# A nanobody against an HxlR-type helix-turn-helix protein

The target was an HTH hxlR-type domain-containing protein from Mycobacteriales, possibly just one domain of it. The site lay mostly on helices, with some loop and strand residues alongside.

Target sequence: MQAGAYIDSVSESSTLAYDVFAKKCPSRQVFEHVTGKWGALVLGTLGTGPQRFGEIRAQVEGISDRMLTQTLRTLCDDGLAVRATASPAHPDYQLTDAGQVVAVAVRTLIAAVEAAMERGAGG

Starting nanobody: QVQLVESGGSLVQPGGSLRLSCAASGRTFSNYAMGWFRQAPGKEREFVAAINSWTGSTNYADSAKGRFTLSRDNTKNTVYLQMNSLKPDDTAVYYCAARNKYTLRSGSDKADYWGQGTQVTVSS

Modelled complex:
Amino acid sequence: MQAGAYIDSVSESSTLAYDVFAKKCPSRQVFEHVTGKWGALVLGTLGTGPQRFGEIRAQVEGISDRMLTQTLRTLCDDGLAVRATASPAHPDYQLTDAGQVVAVAVRTLIAAVEAAMERGAGG
Amino acid sequence: QVQLVESGGSLVQPGGSLRLSCAASGRTFSNYAMGWFRQAPGKEREFVAAINSWTGSTNYADSAKGRFTLSRDNTKNTVYLQMNSLKPDDTAVYYCAARNKYTLRSGSDKADYWGQGTQVTVSS
């Protein structure tokens, strides 16, 4: 009965866990950044690997350079992405390990939204 | 910037098989949805098959379902279209296509990059 064990115990190392439902929890701001107007789409595109600014912009229709700059800065400040500066003229952006975990969930959400819309269109 | 080069087009008998390849260049191949379209003489270009860049799931035109299989090799930056049970109606120029989005679907999605095409002729 492997599946039941993770619910039956309280982890003492996680007694002060983050709570996105609490307005003052730092995780609430990260959640808002990830689910915001552009954060989800930028995270989704970065899930396939490192990309340059212009490559991200080309995938996210309608995002301005200002909005993409701000979105990438926010994701980096949140610890979800990093800017690699090995090539100063053309830096890559890539997900951290934490960012990759979040991006998988975001991609799942995007696919679910599209699947939901397809069910409605079939009517 | 992506460049697409198709290969494998040939003359083949009805009922035969053929495998098309599309080698892609560019630093972000894994980002692109990839697929195949075809254009027979005097007809409009039509969708054949595409593969999703996020999940690898495939979508086929009705005319291709059950006979064609699309696959993708990210280590070689190549997509393959295995075509079985070929019919004279499959005669066309086959174009590799890429879209800078995670999906490329029939009719509603526009490809951003196109190859030059490879001729497939099915004739006895």

Numbering runs sequentially along each chain, without an antibody scheme. All structures and effects came from comparing computer predictions, and none was measured. Each mutant was built on the parent sequence, meaning the best binder up to that point.

## The Gln51 patch and the Glu114 helix

The first mutant was p.Asn31Asp + p.Arg105Ile. Asn31, in CDR1, hydrogen-bonded to target Thr48 and Gln51, while Arg105, in CDR3, formed a salt bridge with target Glu114. This binder was predicted to engage the target far less tightly than the parent sequence, and had no reliable pose. Losing a hydrogen-bond donor and a positive charge may both have hurt.

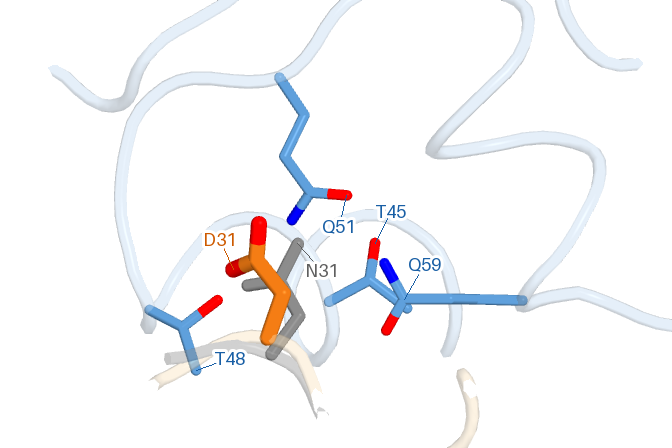
Overlay of p.Asn31Asp near target Thr48 and Gln51, with the old side chain gray, the new one orange and target residues blue. Throughout, dashed lines are the polar contacts of just the one model drawn; some don't hold up in repeat predictions, and the text doesn't count them.

In p.Asn31His + p.Tyr102Phe, the same asparagine changed along with CDR3's Tyr102, which lay against target Ile110 and hydrogen-bonded to Glu114. The model expected binding to fall sharply. It could not place the binder confidently, perhaps because phenylalanine lacks the hydroxyl that glutamate had accepted a bond from, though histidine could also have contributed.

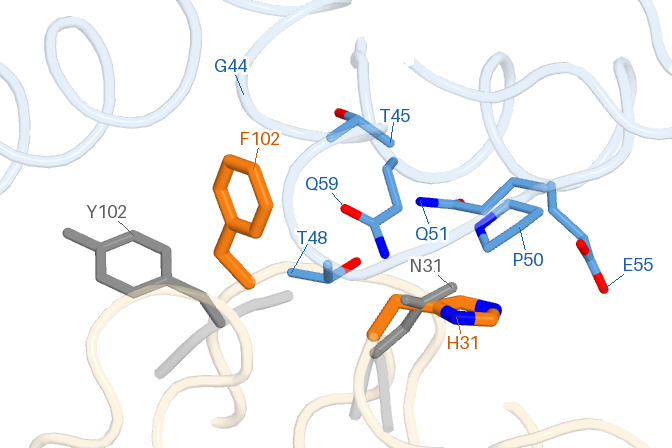
p.Asn31His + p.Tyr102Phe with target Thr48, Gln51 and Glu55.

The mutant p.Trp54Glu + p.Tyr102Leu replaced that tyrosine and CDR2's Trp54, which rested on target Gly44, Arg107 and Ile110. Predicted binding was severely impaired, with no dependable pose. Removing both aromatic rings probably left Ile110 poorly covered.

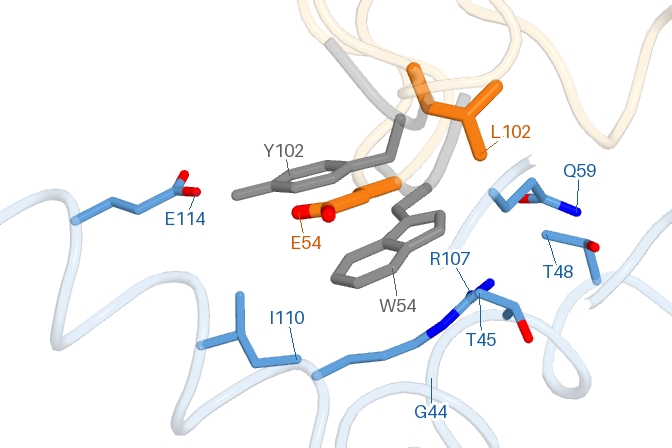
Overlay of p.Trp54Glu + p.Tyr102Leu near target Gly44, Arg107, Ile110 and Glu114.

## Around Thr48, Gln59 and Glu61

In p.Tyr32Phe + p.Asn100Thr, CDR1's Tyr32 had no consistent target contact, and CDR3's Asn100 leaned on target Gln59. This binder was modelled as engaging less tightly than the parent sequence. Its placement was uncertain, and the contacts did not reveal which mutation mattered.

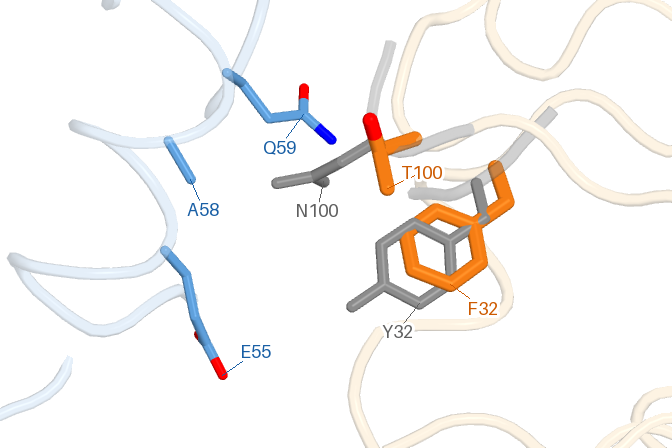
p.Tyr32Phe + p.Asn100Thr with target Glu55, Ala58 and Gln59.

Next came p.Ser53Arg + p.Lys101Arg. Ser53, in CDR2, only grazed target Thr48, while Lys101, in CDR3, lay against target Gln59 and made a salt bridge with Glu61. Binding was expected to fall, and no convincing pose emerged. Position 101 kept its charge, so the added bulk at either position was a possible cause.

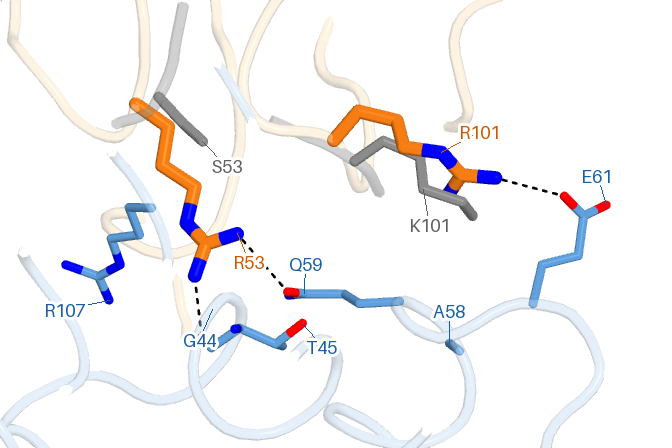
p.Ser53Arg + p.Lys101Arg with target Gly44, Gln59, Glu61 and Arg107.

The mutation p.Ser30Leu removed a CDR1 hydrogen bond to the backbone of target Thr48. Predicted binding was essentially unchanged, and the parent sequence stayed. Leucine nestled against Thr48 instead, while binder Asn31 and Asn100 gained contacts with target Gln59 and Lys101 lost some packing. These exchanges apparently balanced out.

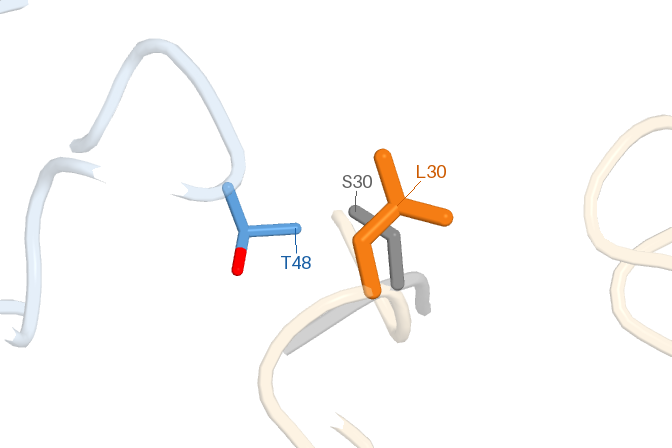
p.Ser30Leu beside target Thr48.

The mutant p.Asn31Thr + p.Lys101Asn altered the binder's hydrogen bonds to target Thr48 and Gln51 and its salt bridge to Glu61. It was predicted to engage about as tightly as the parent sequence, and was not kept. Thr31 still touched Gln51, and Asn101 hydrogen-bonded to the backbone of target Gln59, although binder Asn100 lost its packing there. The original polar links seemed replaceable.

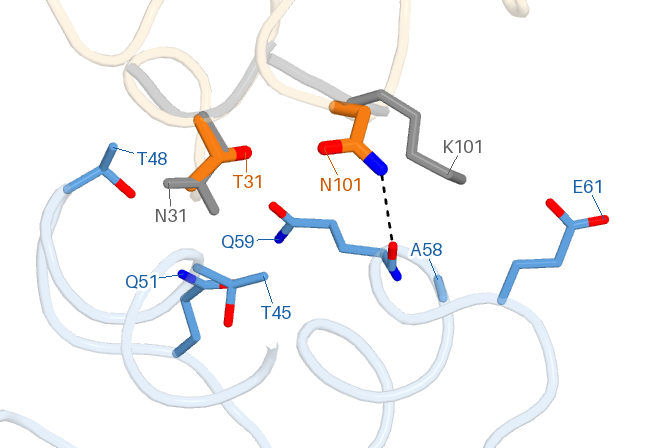
p.Asn31Thr + p.Lys101Asn with target Thr48, Gln51, Gln59 and Glu61.

With p.Lys101Val, the lysine beside target Gln59 and Glu61 changed alone. The model expected binding to drop steeply and found no trustworthy pose. Since asparagine had been tolerated, charge alone seemed an unlikely explanation. Valine cannot hydrogen-bond through its side chain, and its branching may have strained the loop.

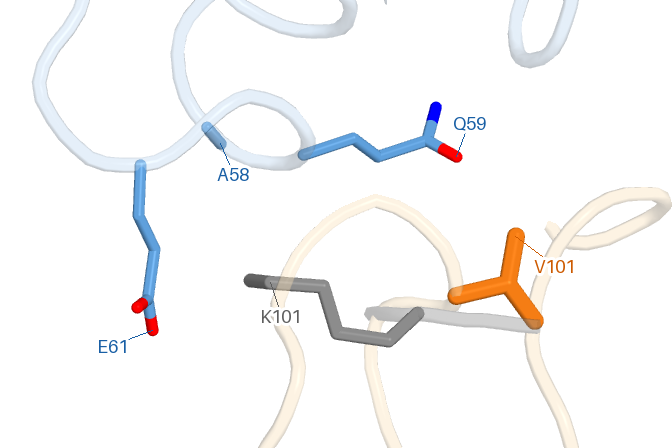
Overlay of p.Lys101Val near target Ala58, Gln59 and Glu61.

## From Glu55 across to Glu114

In p.Arg27Gln + p.Tyr102Asn, the tyrosine at target Ile110 and Glu114 changed together with CDR1's Arg27. That arginine formed salt bridges with target Glu55 and Asp92, despite lying against the like-charged Arg52. Computed binding was badly impaired, and the pose was unresolved. Glutamine could not supply the charge, and asparagine may have been too short to reach Glu114.

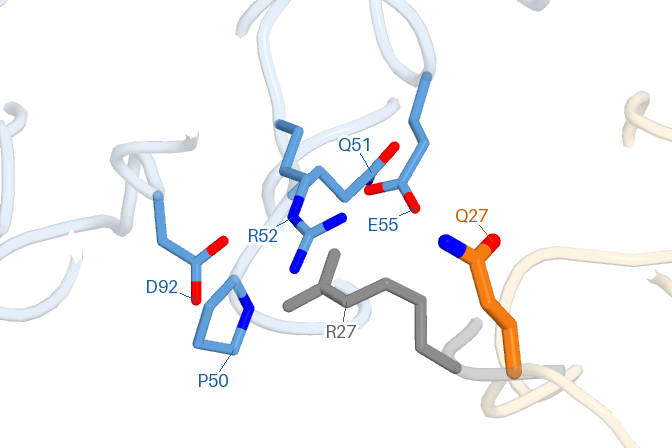
Overlay of p.Arg27Gln near target Arg52, Glu55 and Asp92.

The mutant p.Asn100Thr + p.Tyr102Ile changed CDR3 residues touching target Gln59, Ile110 and Glu114. It was predicted to engage much less tightly than the parent sequence, without a credible pose. Isoleucine offered Glu114 no polar partner, but Thr100 had also appeared in an earlier weakened mutant, so the blame could not be assigned.

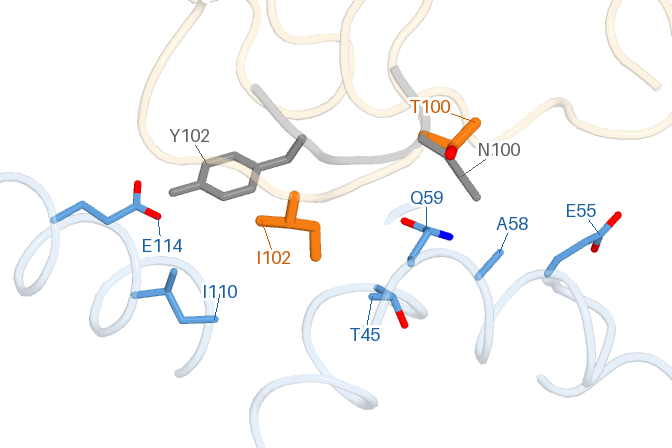
Overlay of p.Asn100Thr + p.Tyr102Ile near target Gln59, Ile110 and Glu114.

In p.Asn31Ile + p.Tyr102Lys, the outgoing residues again were those hydrogen-bonded to target Thr48, Gln51 and Glu114. The model expected binding to rise, and this became the parent sequence. Ile31 fitted against target Thr48, Gln51 and Glu55, Lys102 made a salt bridge with Glu114, and binder Asn100 gained a hydrogen bond to target Gln59. Isoleucine plausibly covered the carbon-rich parts of those polar side chains, while lysine, like tyrosine, could reach the glutamate with a donor. Neither mutation was tested alone.

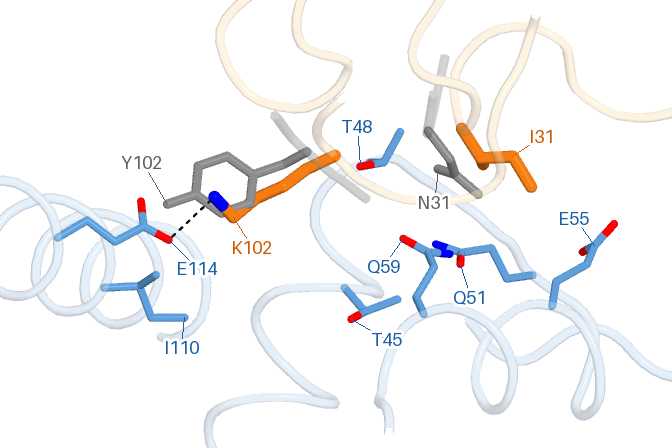
p.Asn31Ile + p.Tyr102Lys with target Thr48, Gln51, Glu55 and Glu114.

The mutation p.Arg27Tyr put an aromatic ring in place of the arginine bridging target Glu55 and Asp92. Binding-wise, this mutant was predicted to be impaired. Tyrosine merely brushed target Arg52 and Glu55, suggesting that size could not substitute for charge.

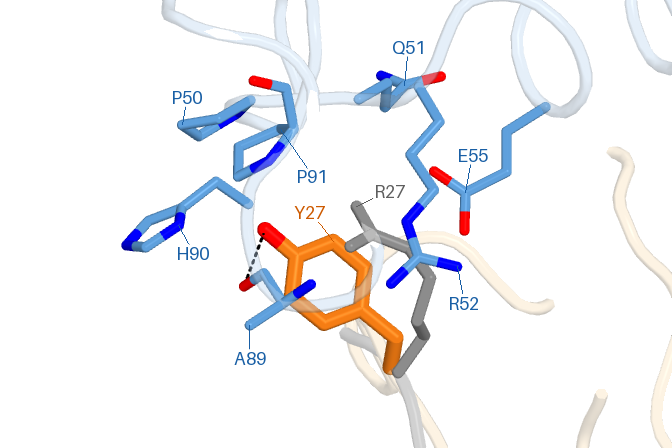
p.Arg27Tyr with target Pro50, Arg52 and Glu55.

## The margins of CDR2 and CDR3

The mutation p.Ser53Thr added a methyl group to a serine that scarcely met target Thr48. The binder was modelled as engaging far less tightly than the parent sequence, and could not be placed reliably. Target contacts did not explain this. One possibility was that a larger residue disturbed the loop carrying Trp54.

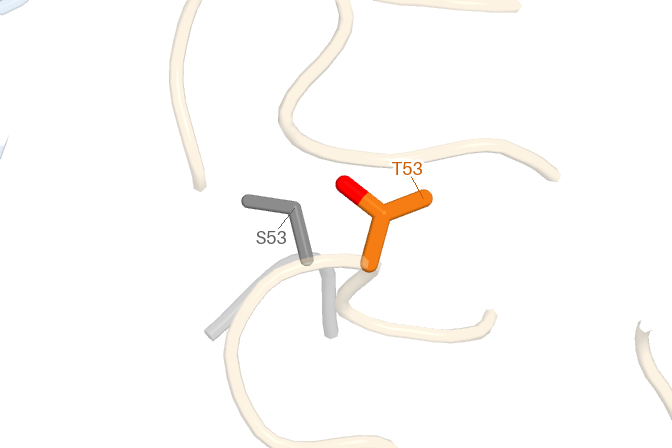
Overlay of p.Ser53Thr, with no target residue close enough to draw.

In p.Arg99Ser + p.Lys101Arg, CDR3's Arg99 had only a glancing contact with target Glu61. Lys101 paired with that glutamate and by now hydrogen-bonded to the backbone of target Ala58. Binding was expected to fall a long way, with no settled pose. Arginine may have fitted position 101 poorly, or Arg99 may have supported the loop.

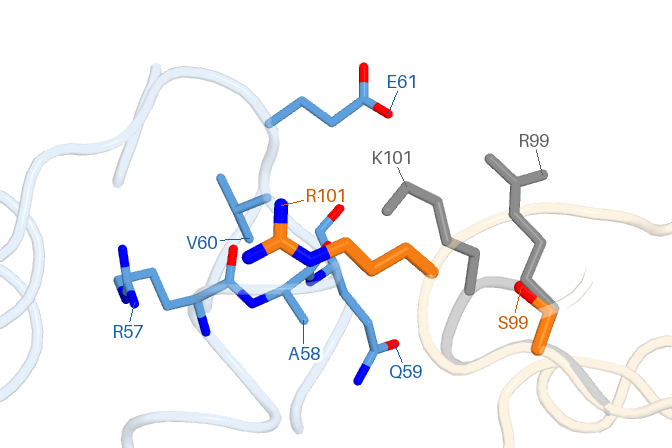
Overlay of p.Arg99Ser + p.Lys101Arg near target Ala58, Gln59 and Glu61.

## The stretch from Pro50 to Glu61

The mutation p.Thr28Asn changed a CDR1 threonine that, in this parent sequence, just skimmed target Pro50. Predicted binding was improved, and the mutant became the parent sequence. Asn28 hydrogen-bonded to the Pro50 backbone and to target Glu55, also lying against the latter. Its longer amide side chain apparently reached partners that threonine missed, outweighing binder Asn100's lost contacts with target Gln59.

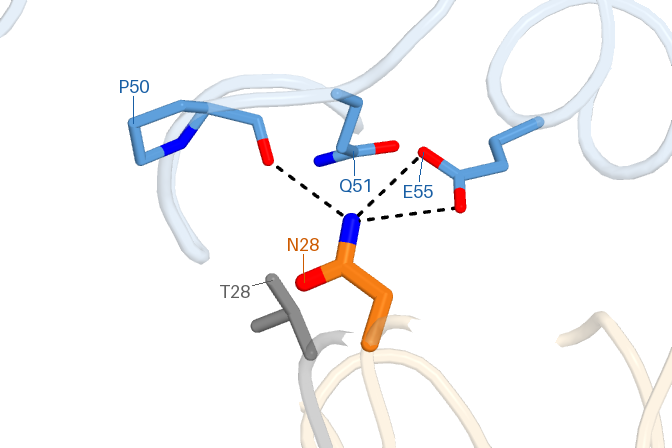
p.Thr28Asn with target Pro50, Gln51 and Glu55.

The mutant p.Trp54Glu + p.Lys101Tyr replaced the tryptophan on target Gly44, Arg107 and Ile110 and the lysine at Ala58, Gln59 and Glu61. It was predicted to engage far less tightly than the parent sequence, and its pose was uncertain. Glutamate probably could not replace the broad ring, even with Arg107 nearby, though Tyr101 may have shared the blame.

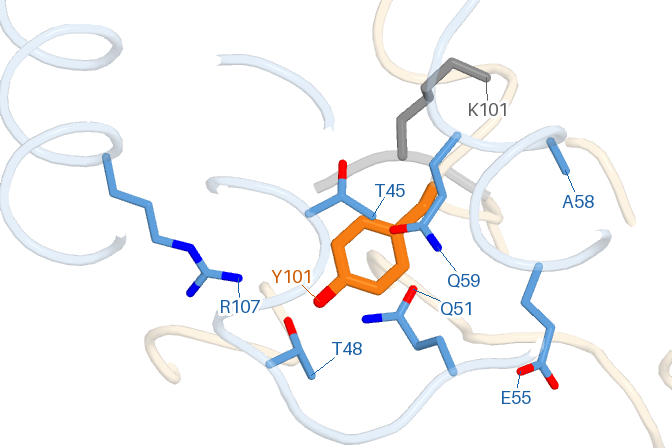
Overlay of p.Lys101Tyr near target Ala58 and Gln59.

With p.Lys101Asn, the lysine paired with target Glu61 was swapped on its own. The model expected binding to hold roughly steady, and the parent sequence was retained. Asn101 hardly reached target Gln59 or Glu61, but binder Arg99 took up a salt bridge with Glu61 and Ile31 gained contact with Gln59. These neighbors seemed to compensate.

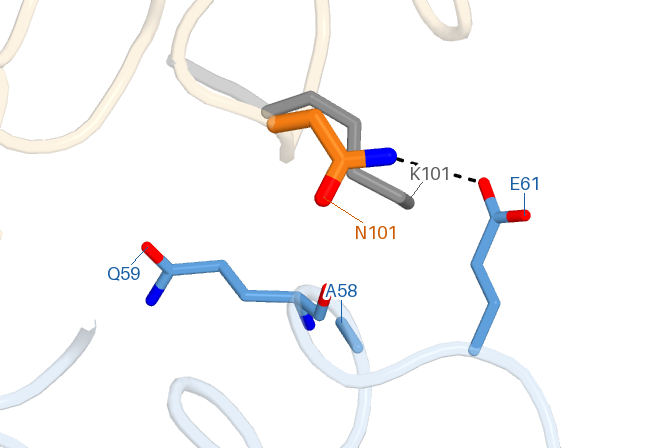
p.Lys101Asn with target Ala58, Gln59 and Glu61.

The mutation p.Arg27Ser shortened the residue linking target Glu55 and Asp92. Binding-wise, the mutant was computed to be impaired. Serine made only faint contact with Glu55, so losing the salt bridges evidently cost more than any relief from repulsion by target Arg52.

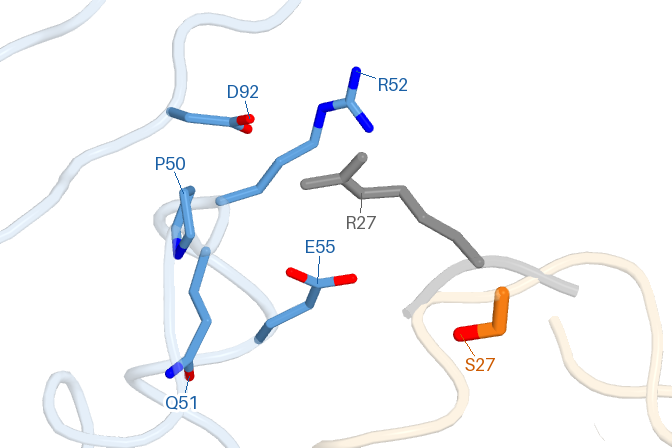
p.Arg27Ser with target Arg52, Glu55 and Asp92.

## The whole interface

The best design carried p.Thr28Asn + p.Asn31Ile + p.Tyr102Lys. It had a confidently modelled interface and was predicted to bind far better than the start.

Final nanobody: QVQLVESGGSLVQPGGSLRLSCAASGRNFSIYAMGWFRQAPGKEREFVAAINSWTGSTNYADSAKGRFTLSRDNTKNTVYLQMNSLKPDDTAVYYCAARNKKTLRSGSDKADYWGQGTQVTVSS

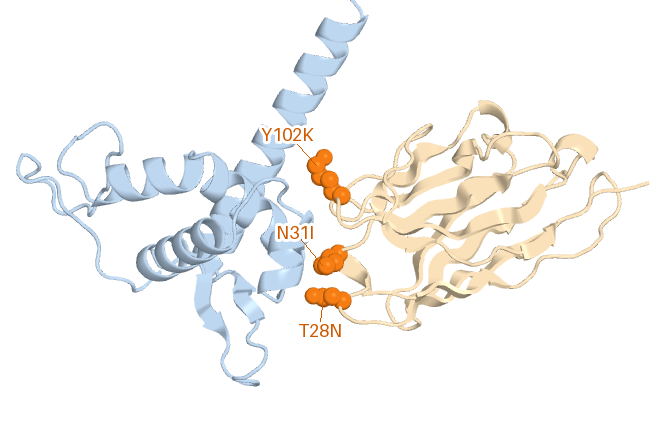
The final complex, with the target pale blue, the binder pale orange and the changed side chains as orange spheres.

The predictions favored long, positive side chains facing the target's acids: binder Arg27 at Glu55 and Asp92, Lys101 at Glu61, Lys102 at Glu114, and Arg105, which ended up at Glu118. They also favored an amide at binder position 28 for target Pro50 and Glu55. The best design placed nonpolar Ile31 against target Thr48 and Gln51 and kept Trp54's ring over Gly44, Arg107 and Ile110, though neither position was tested alone.

Binder position 30 tolerated leucine, and 101 tolerated asparagine. The predictions argued against removing Arg27's charge, enlarging Ser53 or putting valine at 101. Less certainly, because they appeared only in paired mutations, they disfavored glutamate at 54, threonine at 100, arginine at 101, and short or nonpolar residues at 102.